The target was calmodulin-2 from the commelinid plants, a small calcium-sensing protein. Its binding site lay in the N-terminal lobe, where acidic loops run alongside helices bearing both charged and hydrophobic side chains.

Target sequence: MADQLTDEQIAEFKEAFSLFDKDGDGCITTKELGTVMRSLGQNPTEAELQDMINEVDADGNGTIDFPEFLNLMAKKMKDTDSEEELKEAFRVFDKDQNGFISAAELRHVMTNLGEKLTDEEVDEMIREADVDGDGQINYEEFVKVMMAK

The starting binder was an antibody Fv: VH: DVQLQESGPSLVKPSQTLSLTCSVTGDSISRKSFSWIRKFPGNRLEYMGYVRHSGETAYNPSLKSRISITRDTSKNQYYLDLNSVTTEDTATYYCANKSPFYWGQGTLVTVSA VL: DIVLTQSPATLSVTPGNSVSLSCRASQSYFDILHWYQQKSHESPRLLIKYADDLNSGIPSRFRGRGRGTRFRLSINSVETEDFGMYFCQQEGLDTSTFGGGTKLEIK

Modelled complex:
Amino acid sequence: MADQLTDEQIAEFKEAFSLFDKDGDGCITTKELGTVMRSLGQNPTEAELQDMINEVDADGNGTIDFPEFLNLMAKKMKDTDSEEELKEAFRVFDKDQNGFISAAELRHVMTNLGEKLTDEEVDEMIREADVDGDGQINYEEFVKVMMAK
Amino acid sequence: DVQLQESGPSLVKPSQTLSLTCSVTGDSISRKSFSWIRKFPGNRLEYMGYVRHSGETAYNPSLKSRISITRDTSKNQYYLDLNSVTTEDTATYYCANKSPFYWGQGTLVTVSA
Amino acid sequence: DIVLTQSPATLSVTPGNSVSLSCRASQSYFDILHWYQQKSHESPRLLIKYADDLNSGIPSRFRGRGRGTRFRLSINSVETEDFGMYFCQQEGLDTSTFGGGTKLEIK
Repeated sequence: MADQLTDEQIAEFKEAFSLFDKDGDGCITTKELGTVMRSLGQNPTEAELQDMINEVDADGNGTIDFPEFLNLMAKKMKDTDSEEELKEAFRVFDKDQNGFISAAELRHVMTNLGEKLTDEEVDEMIREADVDGDGQINYEEFVKVMMAK
Repeated sequence: DVQLQESGPSLVKPSQTLSLTCSVTGDSISRKSFSWIRKFPGNRLEYMGYVRHSGETAYNPSLKSRISITRDTSKNQYYLDLNSVTTEDTATYYCANKSPFYWGQGTLVTVSA
Repeated sequence: DIVLTQSPATLSVTPGNSVSLSCRASQSYFDILHWYQQKSHESPRLLIKYADDLNSGIPSRFRGRGRGTRFRLSINSVETEDFGMYFCQQEGLDTSTFGGGTKLEIK
């Protein structure tokens, strides 16, 4: 889950979390989540922040501890890293650097990355991404749709 | 300022349910998460499980078929029920916050025929 | 399912000497490792948070260090009040694990 956090990132997250743990009891309020993230140089939208809060505290009156905070941050960073990883894998096939690859090339990348999607799910996503039916897919937009799932 | 106090029987017979209460003062179980931990003879500690401020629980897999943690927010209390006890459940039982950073004083429960 | 192995099981020391206690984790979890002291007939007392953060009110002779899977608690110039059990604990998302403990006793 958070296996891509570096020692430096963990130390930064611990320091930021500790500044808002006023009582030293190992938790912060969910209302402080946005402020903690901004102290780390993050800029979540209000919608992103509300989604994160809803994941751990739907009524917004509770607290989160450091493992919960790390889990939320790791999911956010993993989604970003996965998006860039996919884009880079697709770019290998974009020899013209125009942002497009064939449907066959897109499927090949998806298969090689060992994603958990079924063949049927990939087929449906490819059909939706090939808006013109010309066999050329805007892979940066495809990645965005895929990451929203 | 936050205080946790365990209460319940000190002796339970095998096959019965062990039931303990934790009374919390100085903070609210509606805003924070709390746990049960036990210490066996021989100084081995076991984290038993927790209840979140939302009421959601998580249990140690080794106990999942026997353990229940519940609460009464109007009394600011949470509870441990451990079913079908054996002499191997003899231990000192502690309530604590989830991390755990602060602990009650503990209560010894002996399981004996 | 992180297993914590503490060593040694028992450590005999003359007051005034320094000691170092070991805690080894079977896998890494963000250095969310805490150290506790438990004296006879008392509840555990938090000494060190997050591997190296000294808890408020704990004497500076206690120091935590380490990361990943290898952690140590050192006590400089052991005092008579320091004898007792010491536990490490890995705080997880859904559960936690404790080490088997080290008994610190007078030599």

Every structure and outcome here was computed, with no experiment behind any of them. Antibody residues are marked heavy or light, and numbering is sequential along each chain.

In the starting model, the heavy chain met the target's loops around D25 and D57 and formed salt bridges with target D65 and E68. The light chain covered a hydrophobic patch of target I10, F66, P67 and L70, and paired charges with target D7 and K14. Each variant was built on the best design so far, the working design, and compared with it.

The first change, heavy R52K in CDR-H2, was predicted to be harmless. Arginine had formed a salt bridge with target E68 and a hydrogen bond to the backbone of target V56, and lysine kept both. Either long, positive side chain seemed able to do the job. With no clear gain, the working design kept arginine.

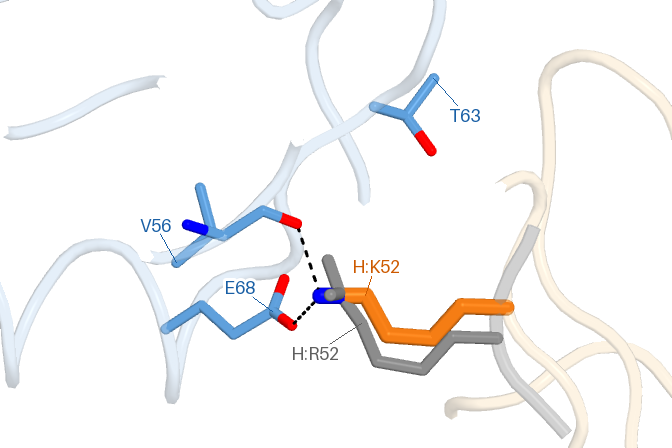
Heavy R52K is shown near target V56, T63 and E68, with the old side chain gray, the new one orange and the target's residues blue. In every panel, a dashed line is a polar contact in that particular model; the description keeps to bonds found in a majority of the models.

Light K49Q, a framework change, was expected to hurt. Lysine had only grazed target G24, yet with glutamine the antibody could not be placed reliably. So slight a contact did not explain the result, though losing a positive charge near an acidic loop may have mattered. The change was dropped.

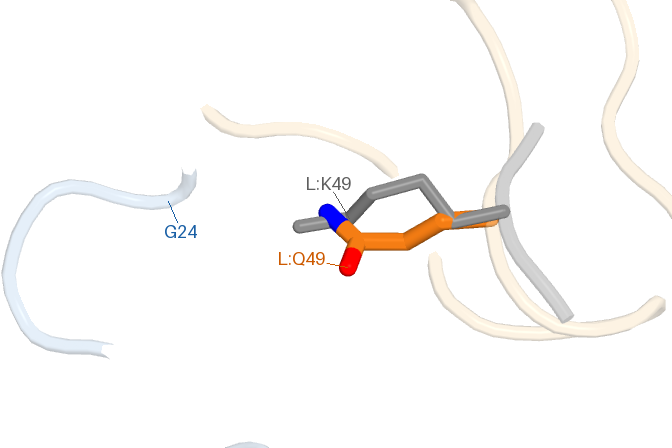
Light K49Q is shown beside target G24.

With light F30L in CDR-L1, predicted binding was about the same. Phenylalanine had rested against target A2, L5, I10 and L70, and leucine reached all of these except L5. The patch apparently accepted a smaller hydrophobic group in place of the ring, but phenylalanine stayed in the working design.

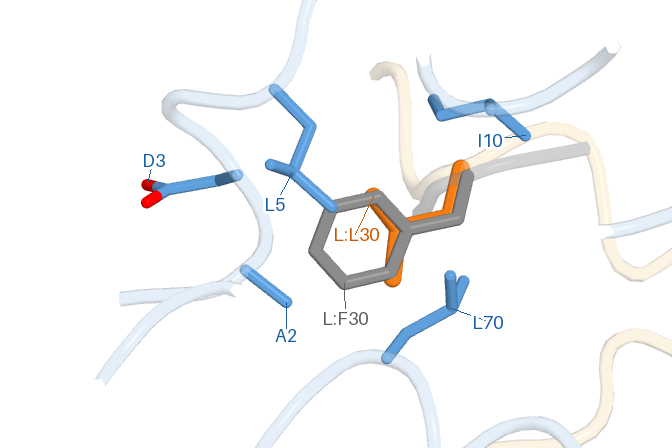
Light F30L is shown among target A2, L5, I10 and L70.

Combining heavy R52N with light K49N was predicted to weaken binding greatly, and neither change was kept. Heavy R52 had held target E68 and the V56 backbone, while light K49 had brushed target G24; the variant had no dependable binding geometry. Two long, positive side chains had become short and neutral, plausibly a poor trade against an acidic surface, though their effects could not be separated.

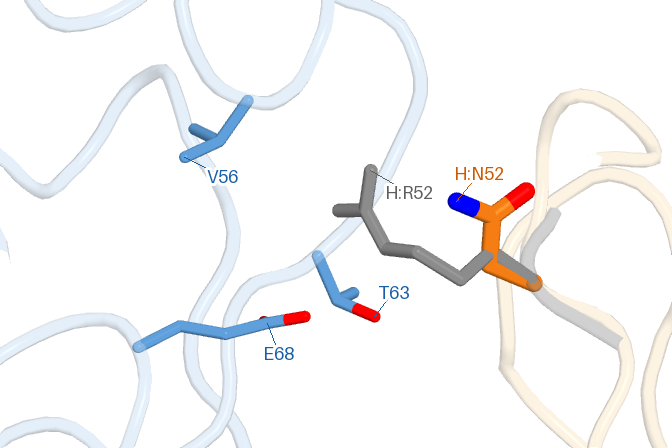
Heavy R52N is shown near target V56, T63 and E68, with the variant laid onto the earlier design's pose.

Light D53E in CDR-L2 was expected to leave affinity essentially unchanged. Aspartate had formed a salt bridge with target K14, whereas glutamate, one carbon longer, hydrogen-bonded to target S18. Neighboring light D52 also paired with target K14, which may have cushioned the exchange. The working design kept aspartate.

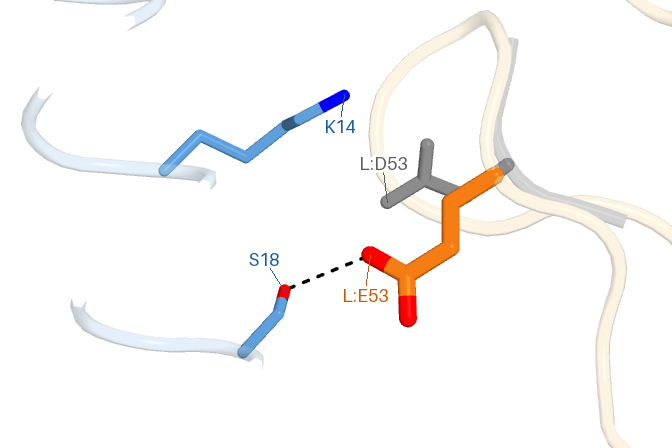
Light D53E is shown with target K14 and S18.

Predicted binding was weaker with light Y50V, in the same loop. Tyrosine had lain against target K14 and F66, and with valine the complex had no trustworthy arrangement. A short, branched side chain probably could not span the surface that the ring had covered, so tyrosine remained.

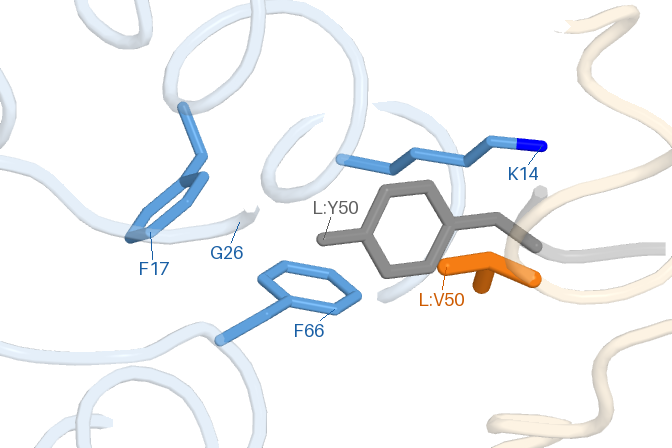
Light Y50V is shown with target K14, F17, G26 and F66.

Light E91Q in CDR-L3 was predicted to strengthen binding. Glutamate had sat against target P67 while holding its negative charge close to target D65. Glutamine preserved the proline contact and formed a hydrogen bond to that aspartate. The likely benefit was that an amide of nearly the same shape turned repulsion into attraction. This variant became the working design.

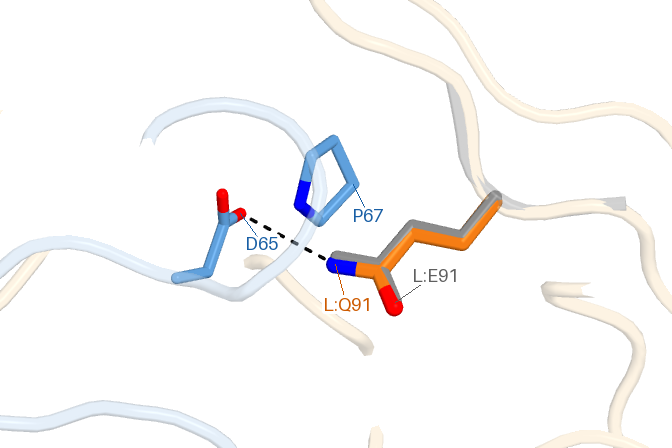
Light E91Q is shown beside target D65 and P67.

At the same position, light Q91I was expected to reduce affinity. Isoleucine lost glutamine's hydrogen bond to target D65 and made only glancing contact with target P67. Being uncharged was apparently not enough to match glutamine, which stayed.

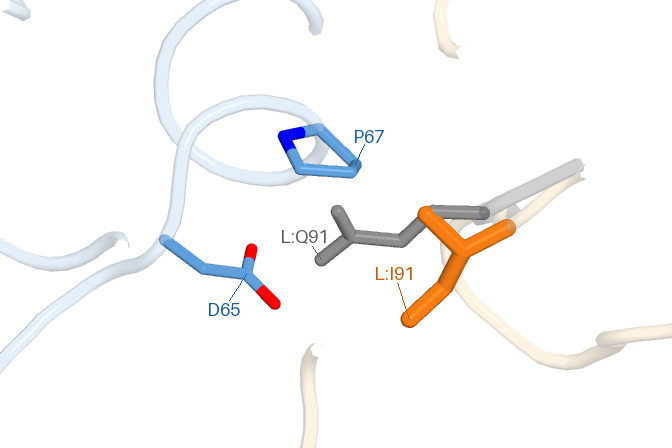
Light Q91I is shown beside target D65 and P67.

Heavy R52Y was predicted to be very harmful. Arginine had supplied a salt bridge to target E68 in the working design, and the tyrosine variant could not be positioned with confidence. Given that lysine had been tolerated and the pair containing asparagine had fared badly, this position seemed to need a positive charge on a long, flexible arm. Arginine was retained.

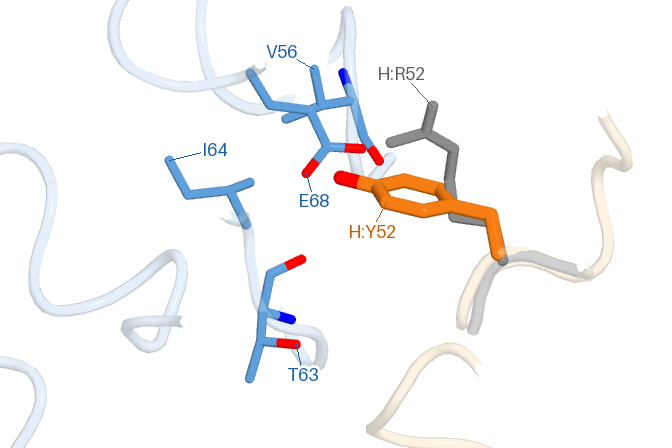
Heavy R52Y is shown near target V56, T63, I64 and E68, with the variant laid onto the earlier design's pose.

Light I32W in CDR-L1 together with light G92I in CDR-L3 gave much weaker predicted binding. Light I32 had nestled against target F66, P67 and L70, while light G92 had just reached target P67. No reliable complex emerged after the changes. Both added bulk near the same proline, so crowding was a reasonable guess, but neither could be blamed alone. The pair was discarded.

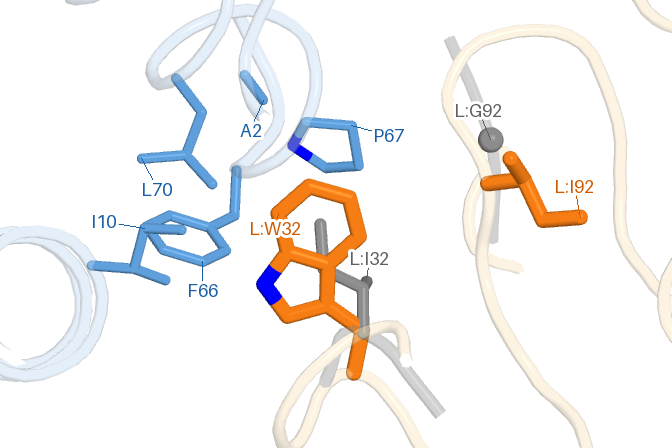
Light I32W and light G92I are shown with target A2, I10, F66, P67 and L70.

Light Q91Y was expected to hurt. Like glutamine, tyrosine hydrogen-bonded to target D65 and touched target P67, and it also pressed against the aspartate. The contacts therefore did not explain the decline, although the large ring may have fitted less comfortably than the amide. The working design kept glutamine.

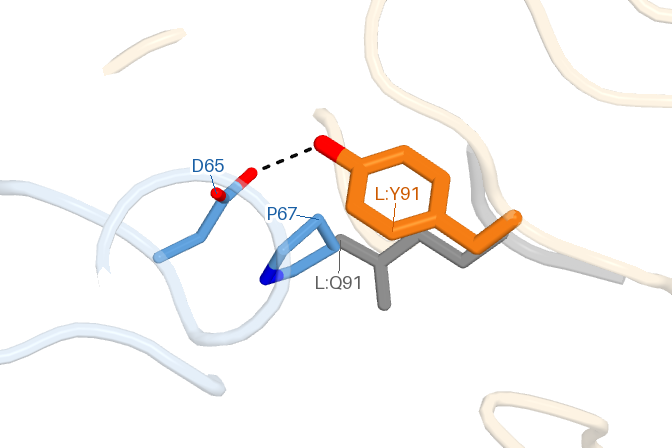
Light Q91Y is shown beside target D65 and P67.

Heavy K98H in CDR-H3, paired with light D52Y in CDR-L2, was predicted to weaken binding. Histidine met target D65 through packing and a hydrogen bond, where lysine had made a salt bridge. Tyrosine only skimmed target K14, which the aspartate had held in another salt bridge. Losing either charge pair, or both, could have caused the decline, and neither change was carried forward.

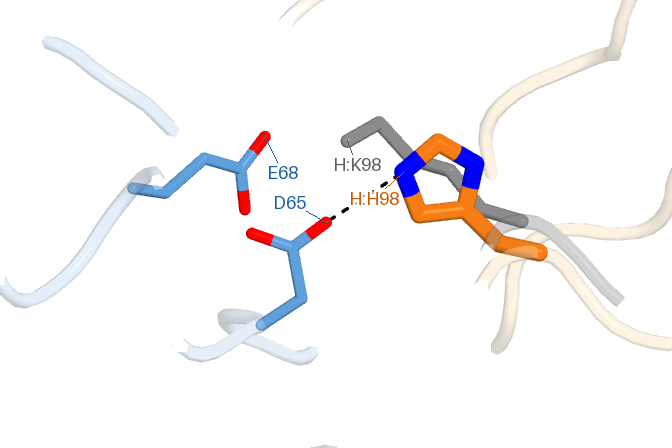
Heavy K98H is shown with target D65 and E68.

Heavy R31N in CDR-H1 was expected to enhance affinity. The arginine residue had hydrogen-bonded to target T63 through its backbone, whereas asparagine only brushed target N61, G62 and T63. Elsewhere, heavy H53 gained packing with target D59 and N61, and heavy K98 gained a salt bridge to target E68. Target D25 lost an unfavorable neighbor in heavy D27, but also its salt bridge with heavy K32. The benefit may have come from this wider resettling, since asparagine's own contacts did not account for it. The variant became the working design.

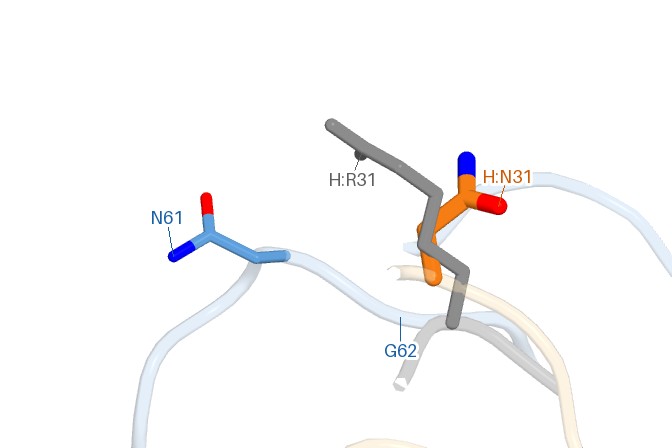
Heavy R31N is shown near target N61 and G62.

Making heavy S99Q in CDR-H3 alongside light Y50F was predicted to be harmful. Serine had hydrogen-bonded to the backbone of target D25, and glutamine extended that bonding to target G26. Phenylalanine preserved tyrosine's packing with target K14 and F66 and added a backbone hydrogen bond to that lysine. However, heavy H53 lost its packing with target D59 and N61, and light I32 lost target L70. Those losses may have outweighed the local gains, though which change caused them was unclear. Both were dropped.

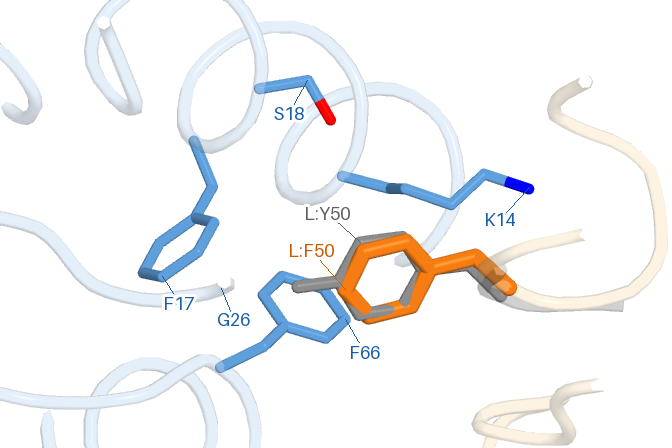
Light Y50F is shown with target K14, F17, S18, G26 and F66.

With heavy Y102F in CDR-H3 and light D31N in CDR-L1, predicted binding was stronger. Phenylalanine lay against target D25, as tyrosine had. Light D31 had no consistent contact in the working design, though in the starting model it had sat near the like charge of target D7. Asparagine hydrogen-bonded to that residue. This resembled the acid-to-amide swap at light 91, but neither change was tried alone, so the credit belonged to the pair. Both were kept.

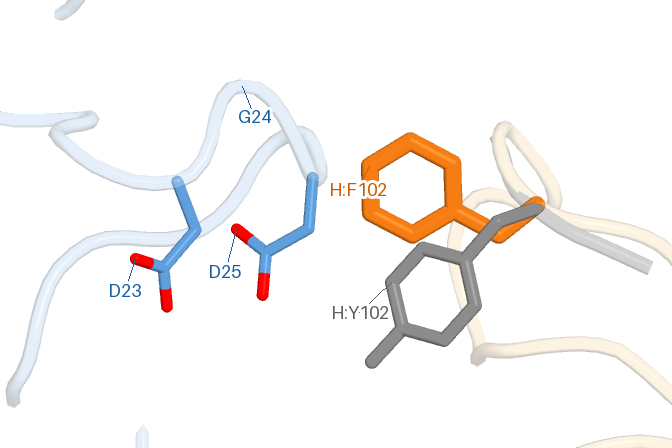
Heavy Y102F is shown beside target D23, G24 and D25.

That variant was the best overall. It carried heavy R31N and Y102F with light D31N and E91Q, its interface was confidently modelled, and its predicted binding was far stronger than that of the starting antibody.

Final sequence: VH: DVQLQESGPSLVKPSQTLSLTCSVTGDSISNKSFSWIRKFPGNRLEYMGYVRHSGETAYNPSLKSRISITRDTSKNQYYLDLNSVTTEDTATYYCANKSPFFWGQGTLVTVSA VL: DIVLTQSPATLSVTPGNSVSLSCRASQSYFNILHWYQQKSHESPRLLIKYADDLNSGIPSRFRGRGRGTRFRLSINSVETEDFGMYFCQQQGLDTSTFGGGTKLEIK

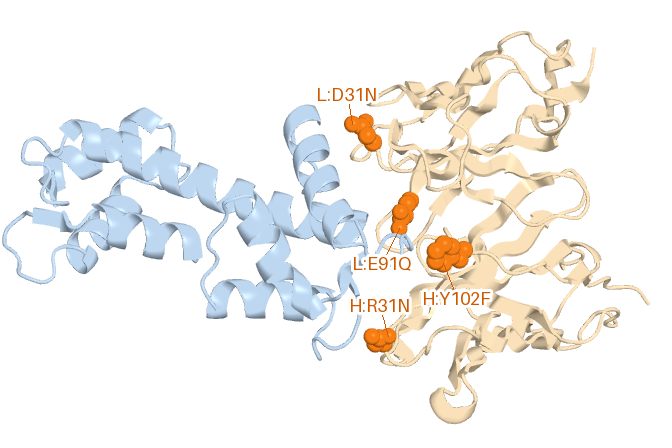
The whole final complex is shown with the target pale blue, the antibody pale orange and the side chains that differ from the start as orange spheres.

Against this target, the predictions favored long, positive side chains facing the acids. In the final model, heavy R52 paired with target E68, heavy K98 with target D65 and E68, and heavy K32 with target D23. Light K49 was also worth keeping despite its slight contact. Heavy H53, N97 and S99 added hydrogen bonds to the acidic loops, while light D52 and D53 supplied negative charge where the target offered K14. Neutral amides were favored at light 91, opposite target D65, at heavy 31, and possibly at light 31, opposite target D7.

Over the helices, the predictions favored phenylalanine or leucine at light 30 and tyrosine over valine at light 50, with light I32 covering target F66, P67 and L70. They argued against removing the positive charge at heavy 52, placing an acid beside target D65, replacing light Q91 with isoleucine or tyrosine, and enlarging light 32 and 92 together.